Engineer: The target is a tetratricopeptide repeat protein from Escherichia coli: MKQDPKNDIVDALPSQRQDTPVEDMFENKLTQDNVDNVYACAYELYKKGRLDDAENLFRLLFMYDCKNVDYVIGLGAVFQLKEKYTAACGMYSLAYALDPSQIKCIFYAAQCYLAMKNYNLAADFFKLVVKESSDEKMKNQAGNYYDFIQNLLAEQPEAVDKFLEQSKT

The starting design is a minibinder of 74 residues: MRKLSPKLIRKLLRPLFEAYGYFKNGRDDDFFGDDDDDDDDLSPDEREERREWNLFMAEVLKPAIIYVIGRLRQ

Computed backbone of the complex, before any changes:
Amino acid sequence: MKQDPKNDIVDALPSQRQDTPVEDMFENKLTQDNVDNVYACAYELYKKGRLDDAENLFRLLFMYDCKNVDYVIGLGAVFQLKEKYTAACGMYSLAYALDPSQIKCIFYAAQCYLAMKNYNLAADFFKLVVKESSDEKMKNQAGNYYDFIQNLLAEQPEAVDKFLEQSKT
Amino acid sequence: MRKLSPKLIRKLLRPLFEAYGYFKNGRDDDFFGDDDDDDDDLSPDEREERREWNLFMAEVLKPAIIYVIGRLRQ
């Protein structure tokens, strides 16, 4: 029994090796798929409320690609849930500057200003979201925030604080 | 700065312009500056969080801030 023609070929193979696909796979270990998996993990940790772990992964992703708007938004979202509203607003400002089509950054910044009790600025940004967003759900949410702020400021400014405490649950 | 209200967009982007001003002037101080009154009422924990944020801004975010400010000036 000859092993088979393939073993004969191995023994007689010329010096030009066929090892390009393996070496290309090795060179491609640092692909977008590896980074995308880290992003998916960071997002799941964020959803589970493991905010310190999510922050660490979003920081790592940002260090890898500091112009990727999704990583910047992810850091902003973590800071917002950690109630670090000034930092969150800074991240959302950066995200909008990177990609002005990201109207959700205005919406999230408005939520942060509302939490900081900057009611007039928050209302202005919510109104801007209503005008400019193509996402009907976000427009409705922004409109509800705007109307709530306007009504409470006109009649009972202290009731706005109680609403904010209830919406943090 | 495109199609949206320029006044509101400037307010949205104010944190970037303030951070750029500190980097441009050679200040690596607090993002809000030493003459900012916001520090007067901070607890020790809040002061440490602000310090950590300023270090993060200076070490990690600075290249991205410089990049986007350069684009906005075009």
């Amino acid at each position: 029994m000859k092993q088979d023609p393939k073993n004969d070929i191995v023994d007689a193979l010329p010096s030009q090796r066929q090892d390009t696909p393996v070496e290309d796979m090795f060179e491609n270990k640092l692909t977008q798929d590896n980074v995308d998996n880290v992003y998916a993990c960071a997002y799941e940790l964020y959803k589970k409320g493991r905010l310190d772990d999510a922050e660490n992964l979003f920081r790592l992703l940002f260090m890898y690609d500091c112009k990727n708007v999704d990583y910047v938004i992810g850091l902003g979202a973590v800071f917002q849930l950690k109630e670090k509203y000034t930092a969150a607003c800074g991240m959302y400002s950066l995200a909008y500057a990177l990609d002005p089509s990201q109207i959700k950054c205005i919406f999230y910044a408005a939520q942060c200003y509302l939490a900081m009790k900057n009611y007039n600025l928050a209302a202005d940004f919510f109104k801007l979201v209503v005008k400019e967003s193509s996402d009907e759900k976000m427009k409705n949410q922004a409109g509800n925030y705007y109307d709530f702020i306007q009504n409470l400021l006109a009649e009972q400014p202290e009731a706005v604080d109680k609403f904010l405490e209830q919406s943090k649950t | 700065m495109r199609k949206l209200s320029p006044k509101l967009i400037r307010k949205l982007l104010r944190p970037l312009f303030e951070a750029y001003g500190y980097f441009k002037n050679g200040r690596d101080d607090d993002f809000f500056g030493d003459d900012d009154d916001d520090d007067d009422d901070l607890s020790p924990d809040e002061r440490e969080e602000r310090r950590e944020w300023n270090l993060f801004m200076a070490e990690v975010l600075k290249p991205a801030i410089i990049y986007v400010i350069g684009r906005l000036r075009q």

How does it sit on the target?

Analyst: It has two main helices joined by an aspartate-rich loop, but it finds no reliable placement. Every structure and effect on binding discussed here is a computed prediction, presumably a reasonable guess, and none is a measurement. The starting design is our reference until another ranks better and replaces it.

Engineer: What happens with isoleucine 65 to tryptophan, in the binder's second helix?

Analyst: That design ranks worse. A branched side chain becomes a much larger ring system, but neither version docks reliably, so no contact explains the result.

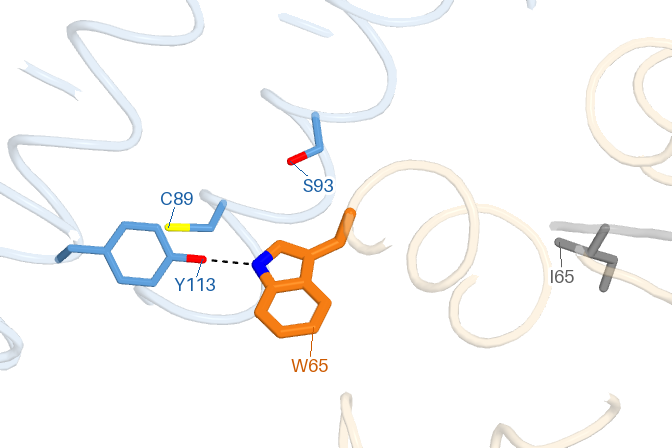
Isoleucine 65 to tryptophan, with the old binder laid onto the new pose, showing the old side chain in gray, the new in orange and target Cys89, Ser93 and Tyr113 in blue. These views use one predicted model apiece and draw its polar contacts as dashes; the text follows the consensus of the predictions, so the two can differ.

Engineer: And proline 15 to valine with leucine 61 to glutamate?

Analyst: Predicted affinity falls. The first helix loses a rigid proline, while the second trades a hydrophobic side chain for a charge. The placement stays uncertain, and this pair alone cannot separate the effects.

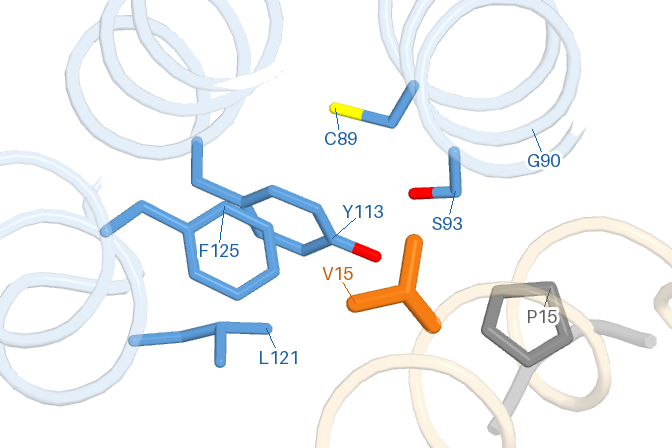
Proline 15 to valine, with target residues including Cys89, Ser93 and Tyr113.

Engineer: What about arginine 71 to tyrosine, near the end of the second helix?

Analyst: It underperforms in silico. An aromatic ring replaces a flexible positive side chain, with no dependable pose to show why that matters.

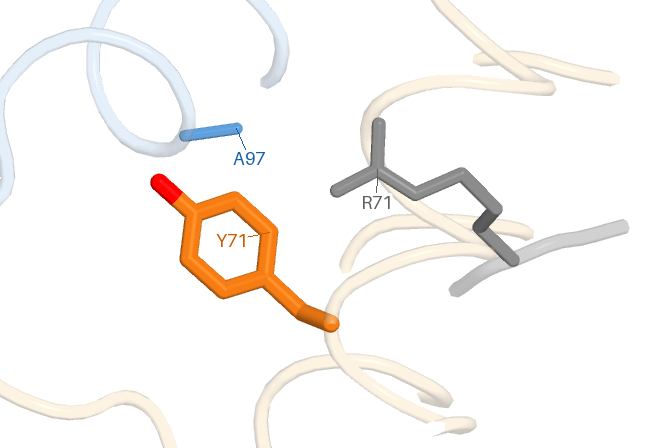
Arginine 71 to tyrosine near target Ala97, with the old binder laid onto the new pose.

Engineer: How about proline 15 to phenylalanine with alanine 64 to glycine?

Analyst: This is expected to be a weaker binder. Phenylalanine adds bulk to the first helix and glycine may loosen the second, but the docking is too uncertain to blame either.

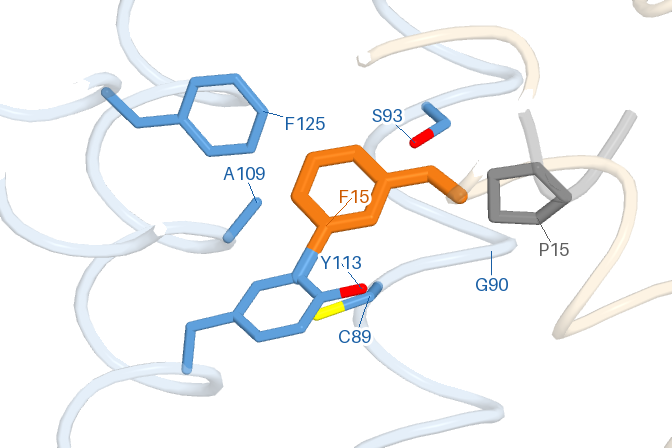
Proline 15 to phenylalanine, with target residues including Cys89, Tyr113 and Phe125.

Engineer: Does leucine 16 to glutamine make a difference?

Analyst: It ranks about the same, so leucine stays. Making this spot on the first helix polar leaves the placement unresolved.

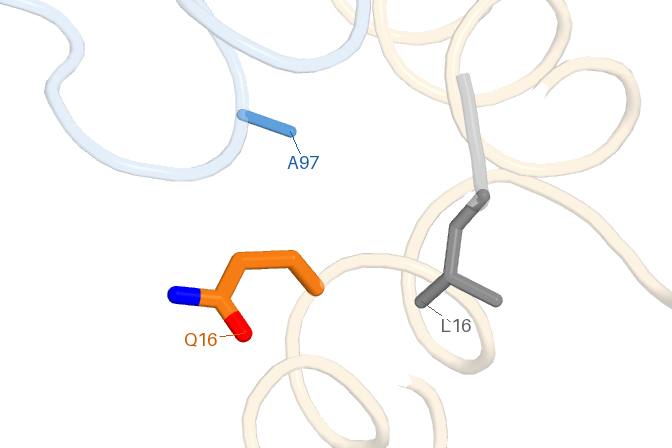
Leucine 16 to glutamine near target Ala97, with the old binder laid onto the new pose.

Engineer: What does valine 68 to proline do?

Analyst: The design is predicted to bind worse. Proline cannot donate a backbone hydrogen bond and may disturb the second helix, though that is an inference from general chemistry alone.

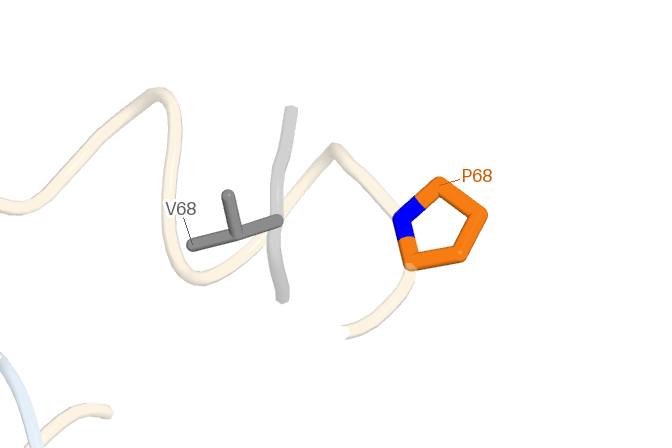
Valine 68 to proline, with the old binder laid onto the new pose and no target residue close enough to draw.

Engineer: And leucine 61 to glutamate by itself?

Analyst: It ranks worse, again without a settled pose. The position may prefer a hydrophobic side chain, and the earlier loss alongside Val15 need not be the valine's doing.

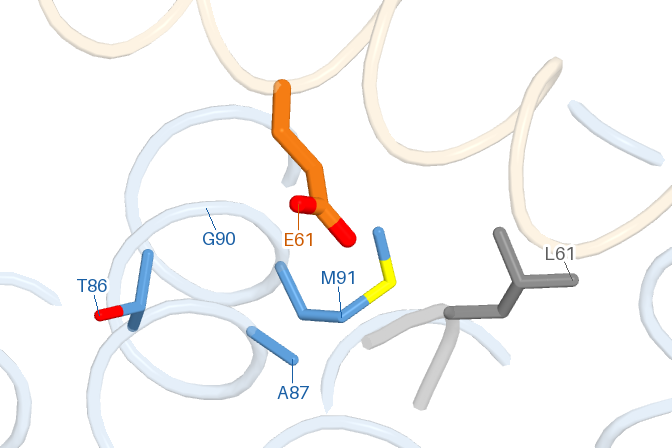
Leucine 61 to glutamate near target Thr86, Ala87, Gly90 and Met91, with the old binder laid onto the new pose.

Engineer: How does arginine 71 to phenylalanine fare?

Analyst: Predicted affinity is about level, and arginine stays. Phenylalanine lacks only the hydroxyl of the tyrosine tried here, but there are no trustworthy contacts to explain their different outcomes.

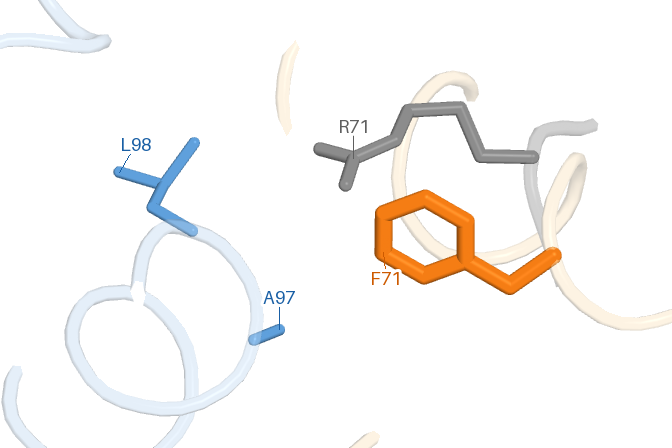
Arginine 71 to phenylalanine, with target Ala97 and Leu98.

Engineer: What about leucine 13 to isoleucine with proline 15 to lysine?

Analyst: The pair underperforms in silico. The first helix gains a positive charge and a side chain that branches beside the backbone. With the docking still unsettled, the cause is unclear.

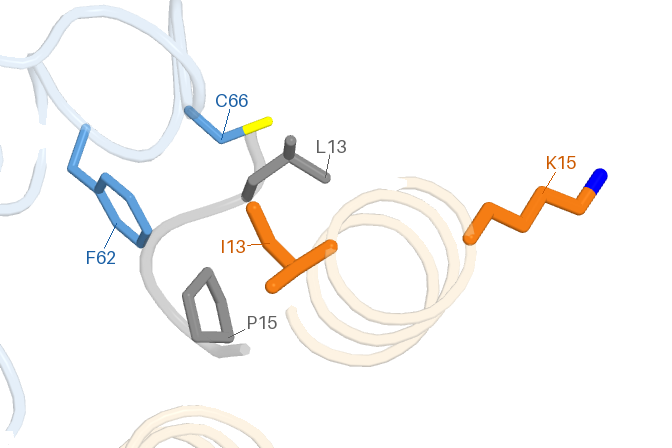
Leucine 13 to isoleucine and proline 15 to lysine, with target Phe62 and Cys66 and the old binder laid onto the new pose.

Engineer: And glutamate 49 to lysine with leucine 61 to proline, both in the second helix?

Analyst: Predicted affinity falls. One substitution reverses a charge, and the other risks kinking the helix. No firm pose emerges, although the result fits a preference for leucine at 61.

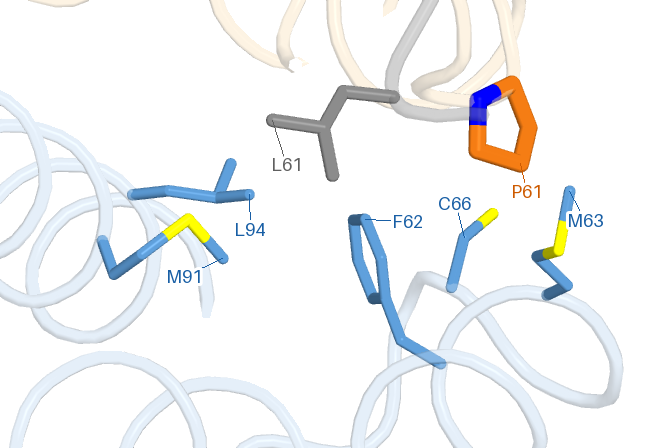
Leucine 61 to proline, with target residues including Phe62, Met91 and Leu94.

Engineer: What comes of aspartate 29 to asparagine, in the connecting loop?

Analyst: It ranks better and becomes the reference. The binder now takes a credible pose, yet its Asn29 makes no lasting contact with the target. Removing a negative charge may ease repulsion within the acidic loop, but the contacts do not explain the gain.

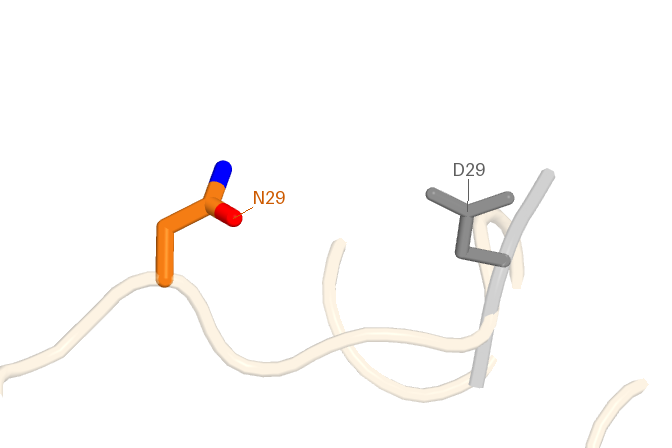
Aspartate 29 to asparagine, with the old binder laid onto the new pose and no target residue near enough to draw.

Engineer: On that reference, what about arginine 14 to phenylalanine with proline 15 to leucine?

Analyst: That design is predicted to bind far worse. In the reference's first helix, Arg14 rests against target Leu121, and Pro15 against target Cys89 and Ser93. With both replaced, the binder loses its defined placement. The new side chains are hydrophobic, but their shapes may fit this surface poorly.

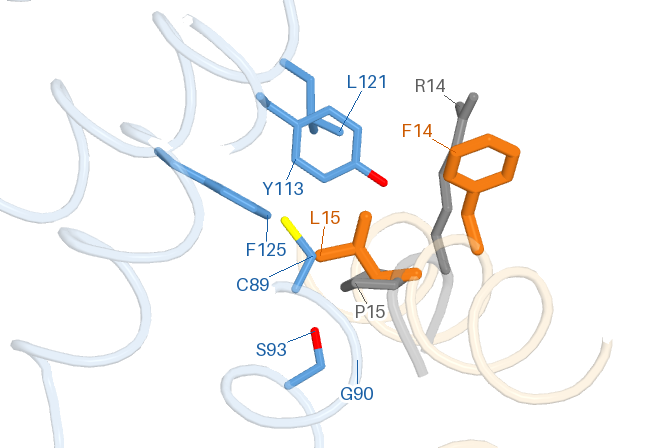
Arginine 14 to phenylalanine and proline 15 to leucine, with target residues including Cys89, Ser93 and Leu121.

Engineer: How about asparagine 54 to aspartate with proline 63 to lysine, in the second helix?

Analyst: Predicted affinity rises sharply, and both substitutions join the reference. Binder Asn54 hydrogen bonds to target Arg59, whereas aspartate, similar in size but negative, forms a salt bridge with it. Binder Pro63 has no steady partner, and Lys63 only grazes target Cys66, though removing proline may regularize the helix. Elsewhere, binder Leu16 gains contact with target Ser93, and binder Met57 with target Leu75 and Met91. Either substitution, or both, could be responsible.

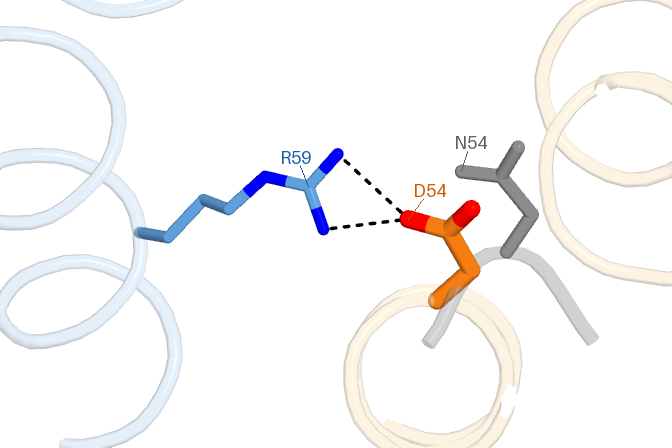
Asparagine 54 to aspartate, with target Arg59.

Engineer: What about tryptophan 53 to glutamine with methionine 57 to tyrosine, in the same helix?

Analyst: The design ranks worse. Binder Trp53 covers target Arg59, Leu60 and Met63, while glutamine reaches only Arg59. Binder Met57 nestles among target Phe62, Met63, Leu75 and Met91; tyrosine keeps Leu75 and leans on Arg59, hydrogen bonding to it. The pose shifts, breaking the salt bridge from binder Asp54 and pulling binder Val60 and Ala64 off target Met63 and Cys66, respectively. The new hydrogen bond apparently cannot repay those losses.

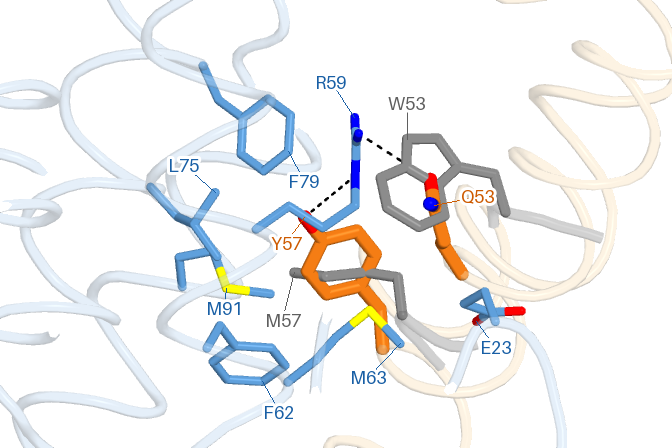
Tryptophan 53 to glutamine and methionine 57 to tyrosine, with target residues including Arg59, Phe62, Met63 and Leu75.

Engineer: And alanine 19 to glycine, in the first helix?

Analyst: It is expected to be a far weaker binder. Binder Ala19 only brushes target Thr86, Ala87 and Gly90, yet without its methyl group the pose becomes unreliable. Glycine may destabilize the helix, leave a gap at a close approach, or both.

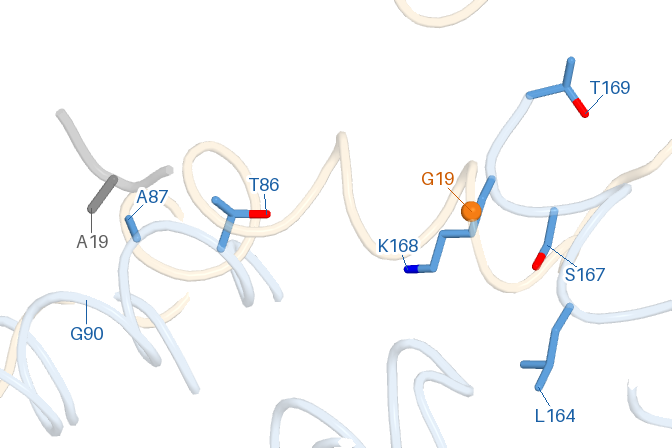
Alanine 19 to glycine, with the variant laid onto the earlier design's pose and target residues including Thr86, Ala87 and Gly90.

Engineer: What happens with tyrosine 22 to glutamate and alanine 64 to serine?

Analyst: Predicted affinity falls steeply. In the first helix, Tyr22 lies against target Ala87, whereas glutamate finds no stable partner. In the second, Ala64 meets target Cys66 and Leu94, and serine keeps only Leu94. Binder Leu16 also loses target Ser93, and binder Leu61 loses target Met91. Polar groups probably suit these nonpolar patches poorly, though their individual costs are unknown.

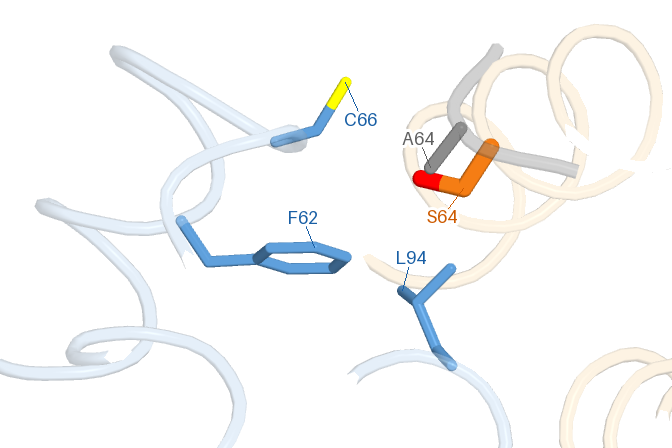
Alanine 64 to serine, with target Phe62, Cys66 and Leu94.

Engineer: How does leucine 4 to glutamine with methionine 57 to phenylalanine compare?

Analyst: It ranks about level, so the reference stands. Leu4, in the binder's opening loop, touches target Tyr96, Ala97 and Pro100, all of which glutamine gives up. Binder Phe57 keeps methionine's contacts with target Phe62, Leu75 and Met91, exchanging Met63 for Arg59. Binder Lys11 gains target Asp124, while binder Leu8 and Leu12 lose target Leu128 and Ser93, respectively. The substitutions may each be neutral or may offset one another.

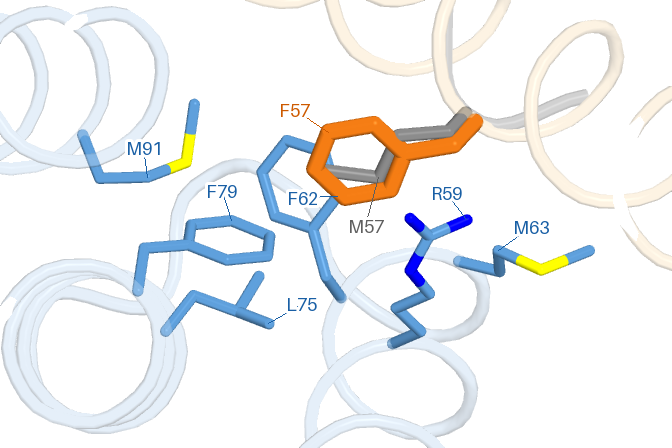
Methionine 57 to phenylalanine, with target residues including Arg59, Phe62, Leu75 and Met91.

Engineer: And proline 15 to alanine with tryptophan 53 to serine?

Analyst: This design outperforms the reference in silico and replaces it. Where binder Pro15 presses on target Cys89 and Ser93, alanine lightly touches those residues, Gly90 and Tyr113. Binder Ser53 trades tryptophan's broad packing for a hydrogen bond to target Arg59. Binder Lys11 now lies against target Leu121 and Phe125, although binder Met57 loses target Leu75 and Met91. A small, helix-friendly alanine may seat the first helix better, but its effect cannot be separated from serine's.

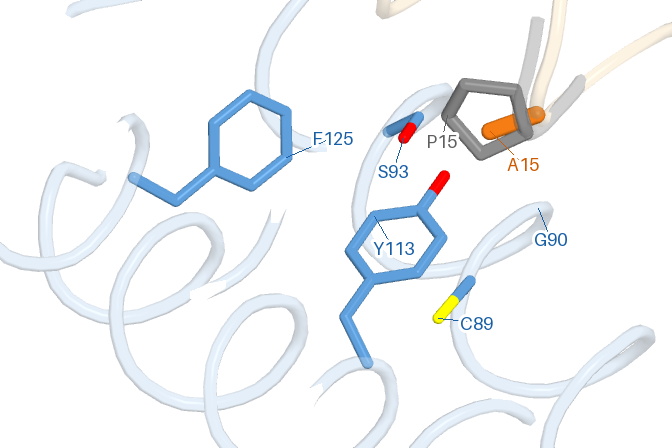
Proline 15 to alanine, with target Cys89, Gly90, Ser93, Tyr113 and Phe125.

Engineer: Which design is best overall?

Analyst: That one, which ranks far better than the start and has a confidently predicted interface. It carries alanine at 15, asparagine at 29, serine at 53, aspartate at 54 and lysine at 63: MRKLSPKLIRKLLRALFEAYGYFKNGRDNDFFGDDDDDDDDLSPDEREERRESDLFMAEVLKKAIIYVIGRLRQ

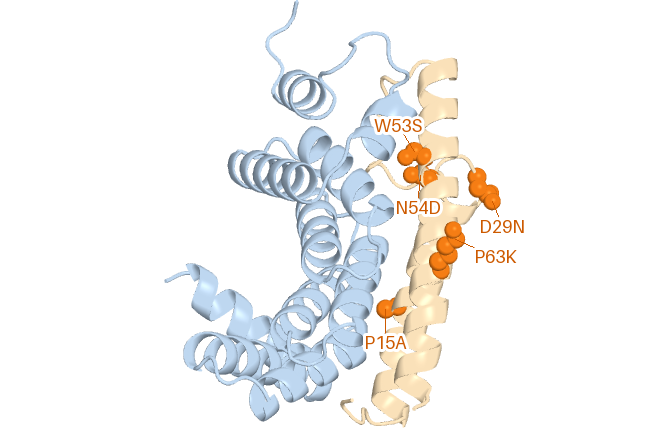
The whole final complex, with the target in pale blue, the binder in pale orange and side chains that differ from the start as orange spheres.

Engineer: So what does this target want from a binder?

Analyst: The predictions favor two helices with largely hydrophobic faces. On the first, binder Leu8, Leu12, Leu16, Tyr22 and Phe23 cover a target surface that includes Leu128, Tyr96, Ser93, Ala87 and Phe79. On the second, binder Phe56, Met57, Val60, Leu61, Ala64, Tyr67 and Val68 meet target Phe62, Met63, Cys66, Met91, Leu94 and Leu98.

They also favor complementary polar groups around that core: aspartate at binder 54 and serine at 53 for target Arg59, and lysine at binder 11 for target Asp124. Binder Arg71 hydrogen bonds to the backbone of target Leu98. Alanine appears to suit binder positions 15 and 19, where the helix passes target Gly90, and neutral asparagine is preferred to aspartate at binder 29.

The predictions disfavor glycine at binder 19, glutamate at 61, tryptophan at 65, proline at 68 and tyrosine at 71. Larger side chains at 15, glutamate at 22 and replacements for alanine at 64 also look risky, though that evidence, like the evidence for 53 and 54, comes only from paired substitutions.